# A nanobody against the UPF0250 protein HMPREF1052_1112

The target is HMPREF1052_1112, a UPF0250 family protein from Pasteurellaceae. Its binding site spans an amino-terminal helix, a second helix and neighboring strands, mixing hydrophobic and charged side chains. The binder is a nanobody that meets this site with its three CDR loops and part of its framework.

Target sequence: MATEQDFEKLKEVMEFPAKMTFKVAGINREGLAADLVAVVQQYLKGDYTPRETKSSKGTYNSVSIDIVAENFDQVETLYKELAKVDGVKLVI

Starting nanobody sequence: QVQLVETGGGLVQAGGSLRLSCAASGNTLGIYIMGWFRQAPGKQRELVAAIMFGSPPLYADSVKGRFTISRDNTKGSVYLQMNSLKPEDTAVYYCAARSIGGDGDSRLYWGRGTQVTVSS

The two are predicted to dock like this:
Amino acid sequence: MATEQDFEKLKEVMEFPAKMTFKVAGINREGLAADLVAVVQQYLKGDYTPRETKSSKGTYNSVSIDIVAENFDQVETLYKELAKVDGVKLVI
Amino acid sequence: QVQLVETGGGLVQAGGSLRLSCAASGNTLGIYIMGWFRQAPGKQRELVAAIMFGSPPLYADSVKGRFTISRDNTKGSVYLQMNSLKPEDTAVYYCAARSIGGDGDSRLYWGRGTQVTVSS
Repeated sequence: MATEQDFEKLKEVMEFPAKMTFKVAGINREGLAADLVAVVQQYLKGDYTPRETKSSKGTYNSVSIDIVAENFDQVETLYKELAKVDGVKLVI
Repeated sequence: QVQLVETGGGLVQAGGSLRLSCAASGNTLGIYIMGWFRQAPGKQRELVAAIMFGSPPLYADSVKGRFTISRDNTKGSVYLQMNSLKPEDTAVYYCAARSIGGDGDSRLYWGRGTQVTVSS
């Protein structure tokens, strides 16, 4: 029925380079945004200026990073690797 | 486990409109893309539209300008607005989602589908 083969058709219609924003929610700790940028830089060389927004109680931080992805594998890798950063709760 | 439930299918005359909804529930952490695929009788399943969180939507050439995919972050829902429907759009429409877990394995989820029938 449904297969990975059917889903792979998605990759055929994706157009790259593609502008996108990773929005990462995590605990509000020193160094969170810098650690996230370092992960992005490991896979996509460049300079990044993260945008940060704290929750109303200050317990969490939301960090947005704009990137230009060159292929779908970079996107999947970044979702995986950003989620591993200490203190991260969600990557959107 | 993620469950995907499609609603909004039905019978409509050519030129008409339908709005499909897909609700994701369960352990939705790590879902980064959701989309719609369709399968007509005797045909292979084909991509219709997809939305990757953080980027513009993607569309198959056959539906560009007629269909619009959108999402509601607060409700975990994805929608497909289908305008200017043609008999060729008749198919079962499936919602799909892909997640990547911290273990590196990607997981693919499909809904049961909803029938869309466009009469001439």

Residues are numbered sequentially along each chain, not by an antibody scheme. All structures and changes in binding described here are computed predictions, not measurements. Each trial makes replacements in the nanobody and is compared with the baseline, the best design up to that point.

## CDR contacts with the helices

Trial 1, L29F+I100R, is predicted to bind more weakly. In the baseline, Leu29 of CDR1 rests on target Leu90, and Ile100 of CDR3 lies against target Glu76 and Lys80. Arginine could be attracted by the glutamate but repelled by the lysine, while phenylalanine needs more room than leucine. The variant has no reliably placed complex, so neither explanation can be checked.

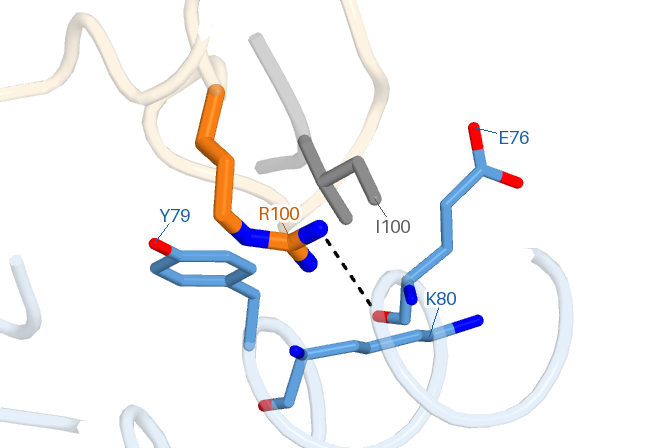
The I100R replacement with target Glu76, Tyr79 and Lys80; in close-ups the old side chain is gray, the new one orange and the target's residues blue. Only one of the repeated predictions is pictured each time, with dashes for its possible hydrogen bonds; the text follows the consensus of the predictions, so the two can differ.

In trial 2, R98L is computed to be unfavorable. Arg98 of CDR3 forms a salt bridge with target Glu4 and packs against target Phe7. Leucine offers a greasy surface but no polar tip for an acidic partner. That is a plausible cause, although the variant's binding position is uncertain.

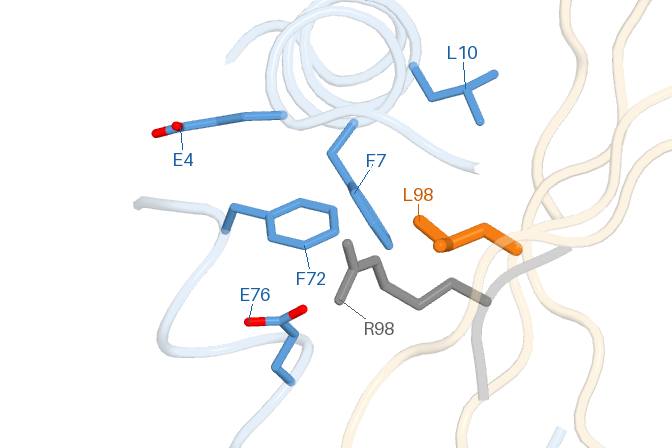
R98L shown with target Glu4, Phe7, Leu10, Phe72 and Glu76.

With Y32N+M52F in trial 3, predicted binding is essentially unchanged. Tyr32 of CDR1 contacts target Phe72, Glu76 and Tyr79, hydrogen-bonding to the glutamate. Asn32 keeps Tyr79, reaches Ile92 and bonds to the Val91 backbone instead. In CDR2, Phe52 retains methionine's contacts with target Met14, Met20 and Phe72 and trades Val75 for Tyr79. Elsewhere, binder Arg45 gains a salt bridge with target Asp6, while binder Ile100 leaves Glu76 and Lys80. Gains and losses appear to cancel, and the baseline stands.

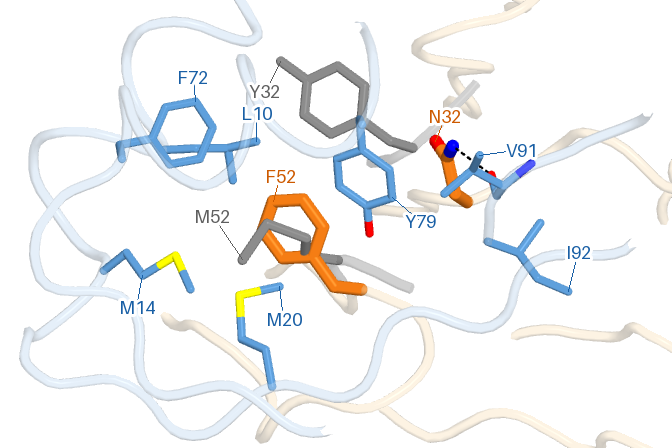
M52F and Y32N among target Leu10, Met14, Met20, Phe72, Tyr79, Val91 and Ile92.

Trial 4, Y32R+L58I, is expected to hurt binding. Arginine puts a charge where Tyr32 meets the target's aromatic rings, and isoleucine reshapes the CDR2 side chain resting on target Met14. Either could disturb the packing, but no dependable arrangement emerges to distinguish them.

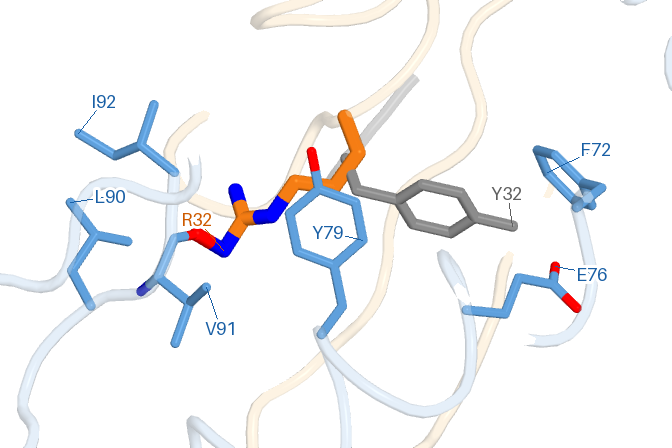
Y32R beside target Phe72, Glu76, Tyr79, Leu90, Val91 and Ile92.

R98Y+G102S, in trial 5, leaves predicted binding about the same and is not retained. Tyr98 gives up the salt bridge with target Glu4 but keeps Phe7, adds Phe72 and hydrogen-bonds to Glu76. Gly102 only grazes target Lys84, and Ser102 makes no lasting contact. The salt bridge thus seems replaceable, perhaps because tyrosine, like arginine and unlike leucine, combines packing surface with a far-reaching polar tip.

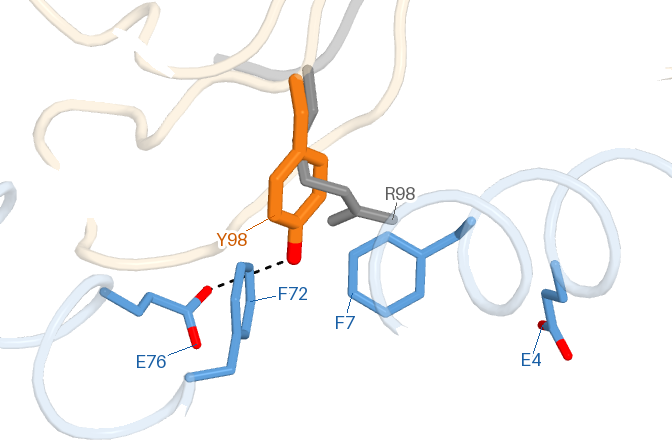
R98Y with target Glu4, Phe7, Phe72 and Glu76.

## The CDR2 edge and neighboring loops

Predicted binding is reduced in trial 6, S55D+G104N. Ser55 of CDR2 only brushes target Lys19 and Met20, and Gly104 of CDR3 is similarly marginal at Lys80. Such light contacts do not explain the result, and the variant cannot be positioned with confidence. Losing glycine's flexibility or burying a carboxylate are both possibilities.

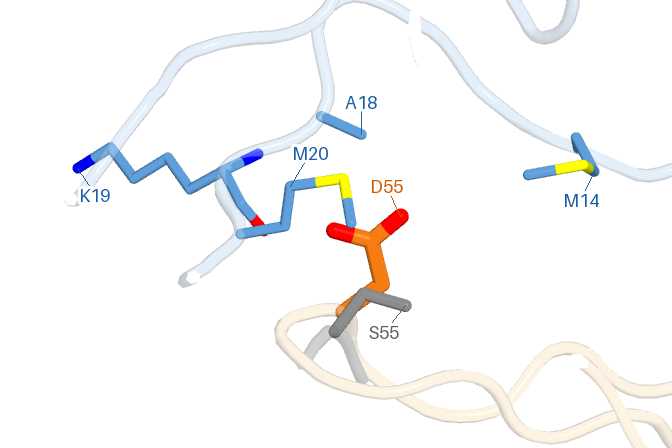
S55D, laid onto the earlier design's pose, with target Met14, Ala18, Lys19 and Met20.

Trial 7 introduces Y32V+I33R in CDR1 and is computed to be unfavorable. Valine lacks the reach and hydroxyl of Tyr32, while arginine brings a charge to the spot where Ile33 touches target Leu10. The modelled complex is unreliable, so poorer hydrophobic packing is only an inference.

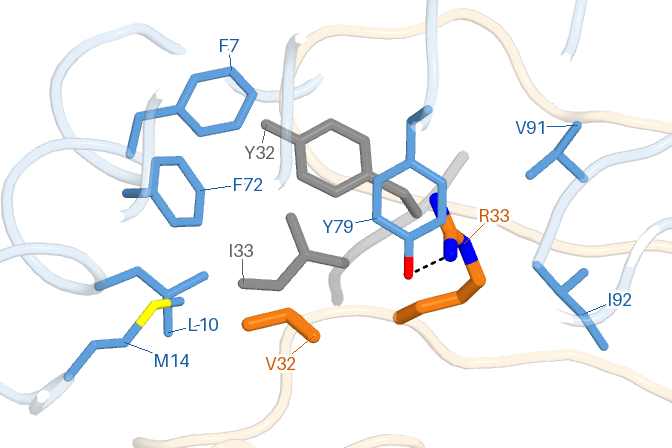
I33R and Y32V with target Phe7, Leu10, Met14, Phe72, Tyr79, Val91 and Ile92.

The CDR3 variant of trial 8, G104W+L108Y, is predicted to bind more weakly. Leu108 sits against Glu4 and Phe7 on the target's amino-terminal helix, and Gly104 lies at the fringe near Lys80. Two added aromatic rings may crowd the loop, though the variant settles into no clear binding mode.

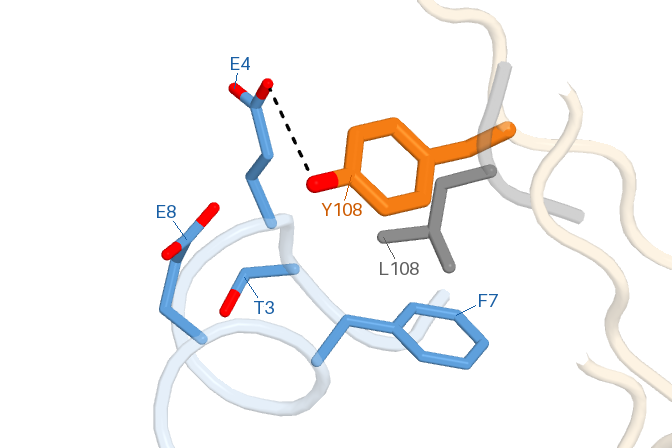
L108Y next to target Thr3, Glu4, Phe7 and Glu8.

For Y32H+F53Y, in trial 9, predicted binding is reduced. Phe53 of CDR2 packs on target Ile92, and its backbone hydrogen-bonds to target Tyr79. Both replacements stay aromatic, but tyrosine adds a hydroxyl near a hydrophobic contact and histidine shortens the reach from position 32. With the new geometry unresolved, the loss cannot be assigned to either.

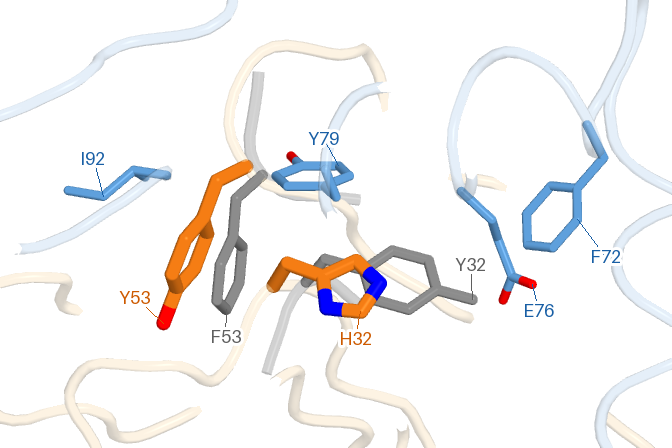
F53Y and Y32H with target Phe72, Glu76, Tyr79 and Ile92.

Trial 10, M52S+R98F, is expected to hurt. Serine is probably too small to fill the place of Met52 among target Met14, Met20, Phe72 and Val75. Phenylalanine at 98 lacks a polar group for either target Glu4 or Glu76. Both readings are tentative because no trustworthy complex is obtained.

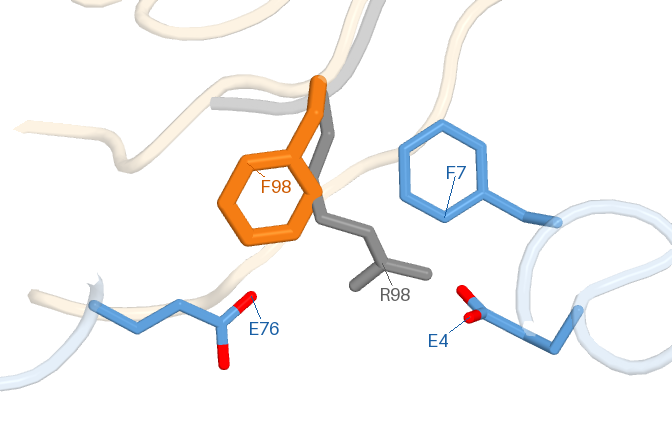
R98F, laid onto the earlier design's pose, with target Glu4, Phe7 and Glu76.

In trial 11, G54W+R98T is computed to be unfavorable. Gly54 brings CDR2 close enough for a backbone-to-backbone hydrogen bond with target Thr21, an approach that tryptophan could obstruct. Threonine at 98 is polar but probably too short to reach the target's glutamates. How this variant would sit on the target is unclear.

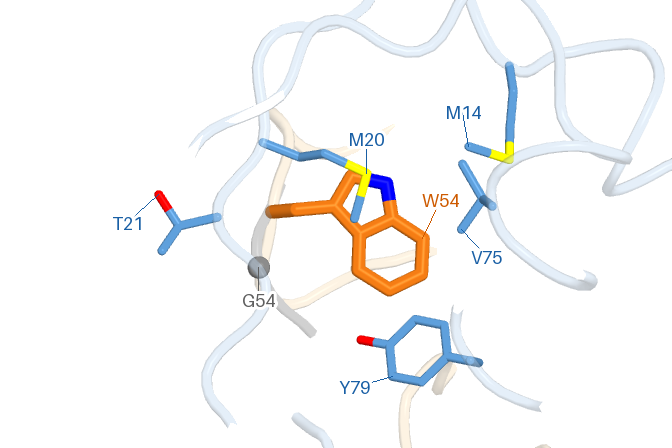
G54W with target Met14, Met20, Thr21, Val75 and Tyr79.

## Packing around target Tyr79 and Phe7

Trial 12, M52F+S106F, is predicted to bind much more tightly and becomes the baseline. Phe52 keeps target Met14, Met20 and Val75 and exchanges Phe72 for Tyr79. Ser106 of CDR3 has no stable contact, whereas Phe106 lies on target Glu76, Tyr79 and Lys80. Binder Tyr32 shifts from Phe72 and Glu76 toward Ile92, losing its hydrogen bond, and binder Ile33 gains target Phe7.

Two new rings now meet Tyr79, which plausibly buries more nonpolar surface. M52F also appears in the neutral trial 3, but with a different partner, so the individual contributions remain unseparated.

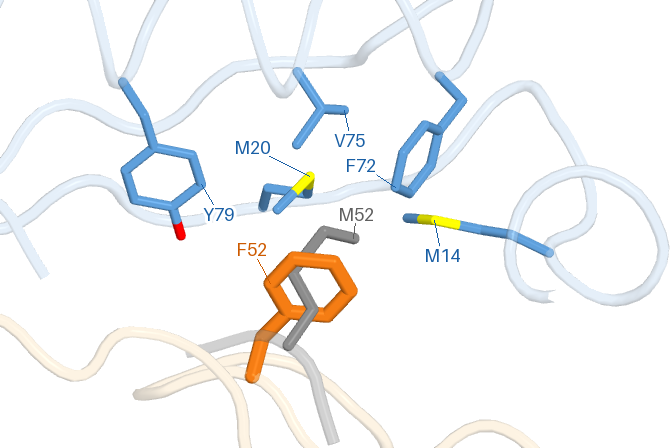
M52F among target Met14, Met20, Phe72, Val75 and Tyr79.

With F106Y in trial 13, predicted binding is sharply reduced. Tyr106 keeps target Glu76 and Lys80 and gains a hydrogen bond to the Glu76 backbone, but loses Tyr79. Binder Tyr32 recovers its bond to Glu76 and leaves Ile92. A single added hydroxyl seems to displace the ring, and the extra hydrogen bonds apparently do not repay the lost packing.

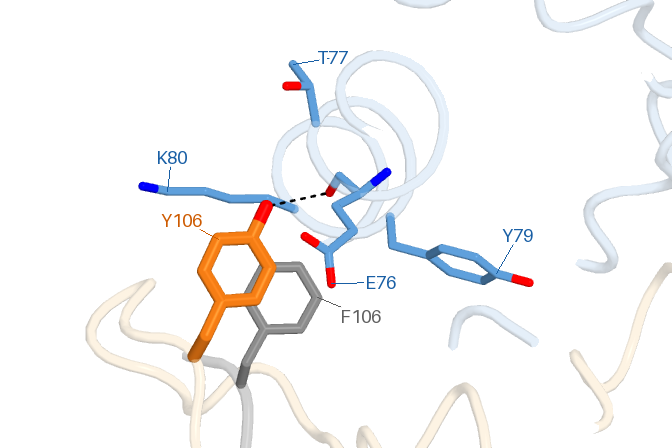
F106Y with target Glu76, Thr77, Tyr79 and Lys80.

L108S, in trial 14, is computed to be favorable and is carried forward. Where leucine only packs on target Glu4 and Phe7, serine hydrogen-bonds to Glu4 while still touching Phe7. In the framework, Leu47 gains target Lys9 and Arg45 loses its packing on Asp6. A small hydroxyl side chain probably suits this acidic spot better than leucine does, or than the bulky tyrosine included in trial 8.

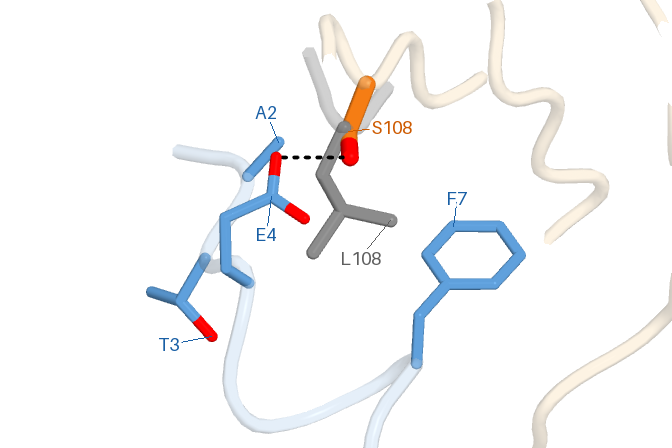
L108S with target Ala2, Thr3, Glu4 and Phe7.

## The strand edge and the rim of the second helix

Trial 15, G54V+I100L, is predicted to bind far more weakly. Val54 touches target Thr21 but no longer forms glycine's backbone hydrogen bond. Ile100, which in this baseline contacts target Tyr79, Lys80, Ala83 and Val91, gives way to a leucine that keeps only Tyr79. Binder Phe52 also loses Tyr79. Either replacement could be responsible, since one interrupts the backbone pairing and the other fits the hydrophobic surface less fully.

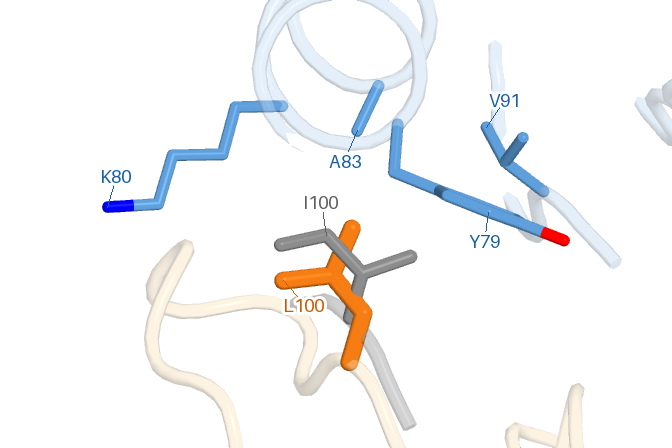
I100L with target Tyr79, Lys80, Ala83 and Val91.

Predicted binding is improved by P56N+G102Q in trial 16, and both replacements are kept. Pro56 of CDR2 skims target Lys19. Asn56 holds no steady contact, but its neighbor Ser55 gains a hydrogen bond to the Lys19 backbone. Gln102 extends glycine's faint contacts with target Ala83 and Lys84 to Val88 and Lys89. Removing proline may let CDR2 settle against the strand, although these small changes do not establish which replacement helps.

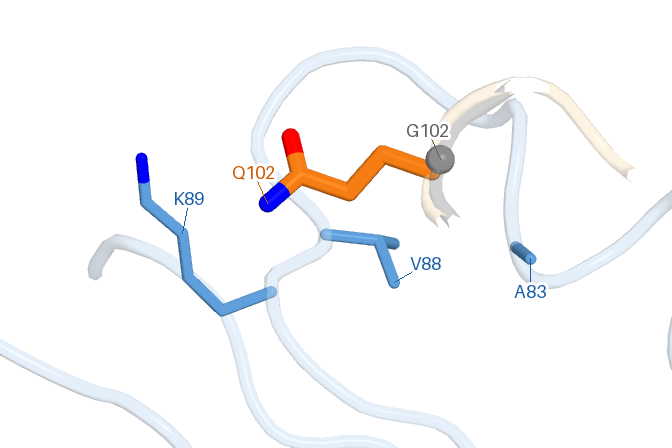
G102Q with target Ala83, Val88 and Lys89.

## The assembled interface

The best design carries M52F+P56N+G102Q+S106F+L108S. It is predicted to bind much more tightly than the starting nanobody, and its interface is modelled with confidence.

Final nanobody sequence: QVQLVETGGGLVQAGGSLRLSCAASGNTLGIYIMGWFRQAPGKQRELVAAIFFGSNPLYADSVKGRFTISRDNTKGSVYLQMNSLKPEDTAVYYCAARSIGQDGDFRSYWGRGTQVTVSS

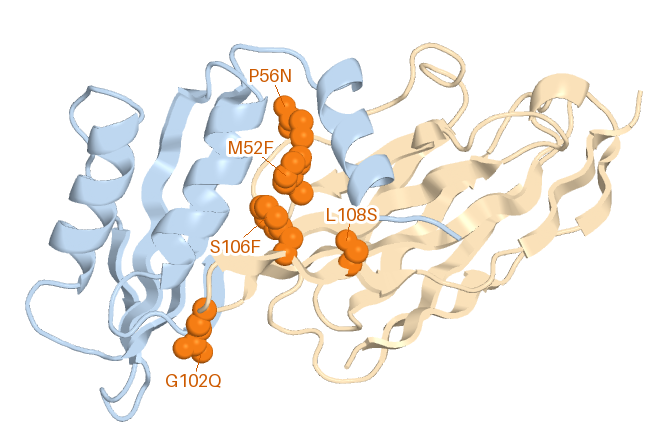
The whole final complex, with the target pale blue, the binder pale orange and side chains that differ from the start as orange spheres.

The predictions favor close hydrophobic packing around target Tyr79, supplied by binder Tyr32, Phe52, Ile100 and Phe106. Phe52 also covers target Met14, Met20 and Val75, while binder Phe53 rests on Lys23 and Ile92. At the target's strand edge, they favor a close backbone approach, with binder Gly54 bonded to Thr21 and Ser55 to Lys19.

The amino-terminal helix calls for mixed chemistry. Binder Ile33, Phe37, Leu47 and Trp110 cover its nonpolar face of Phe7, Leu10 and Val13. Its Glu4 is best met by a small hydrogen-bonding residue at binder position 108 and a long, polar-tipped one at 98, where arginine also pairs with target Glu76. Framework Lys64 adds a salt bridge to target Glu15.

The clearest replacements to avoid, each tested alone, are tyrosine at 106 and leucine at 98. Paired trials also argue, less directly, against a larger residue at 54, serine at 52, arginine at 33 and arginine or leucine at 100. On this target, the predictions do not favor gaining a hydrogen bond at the cost of packing on Tyr79.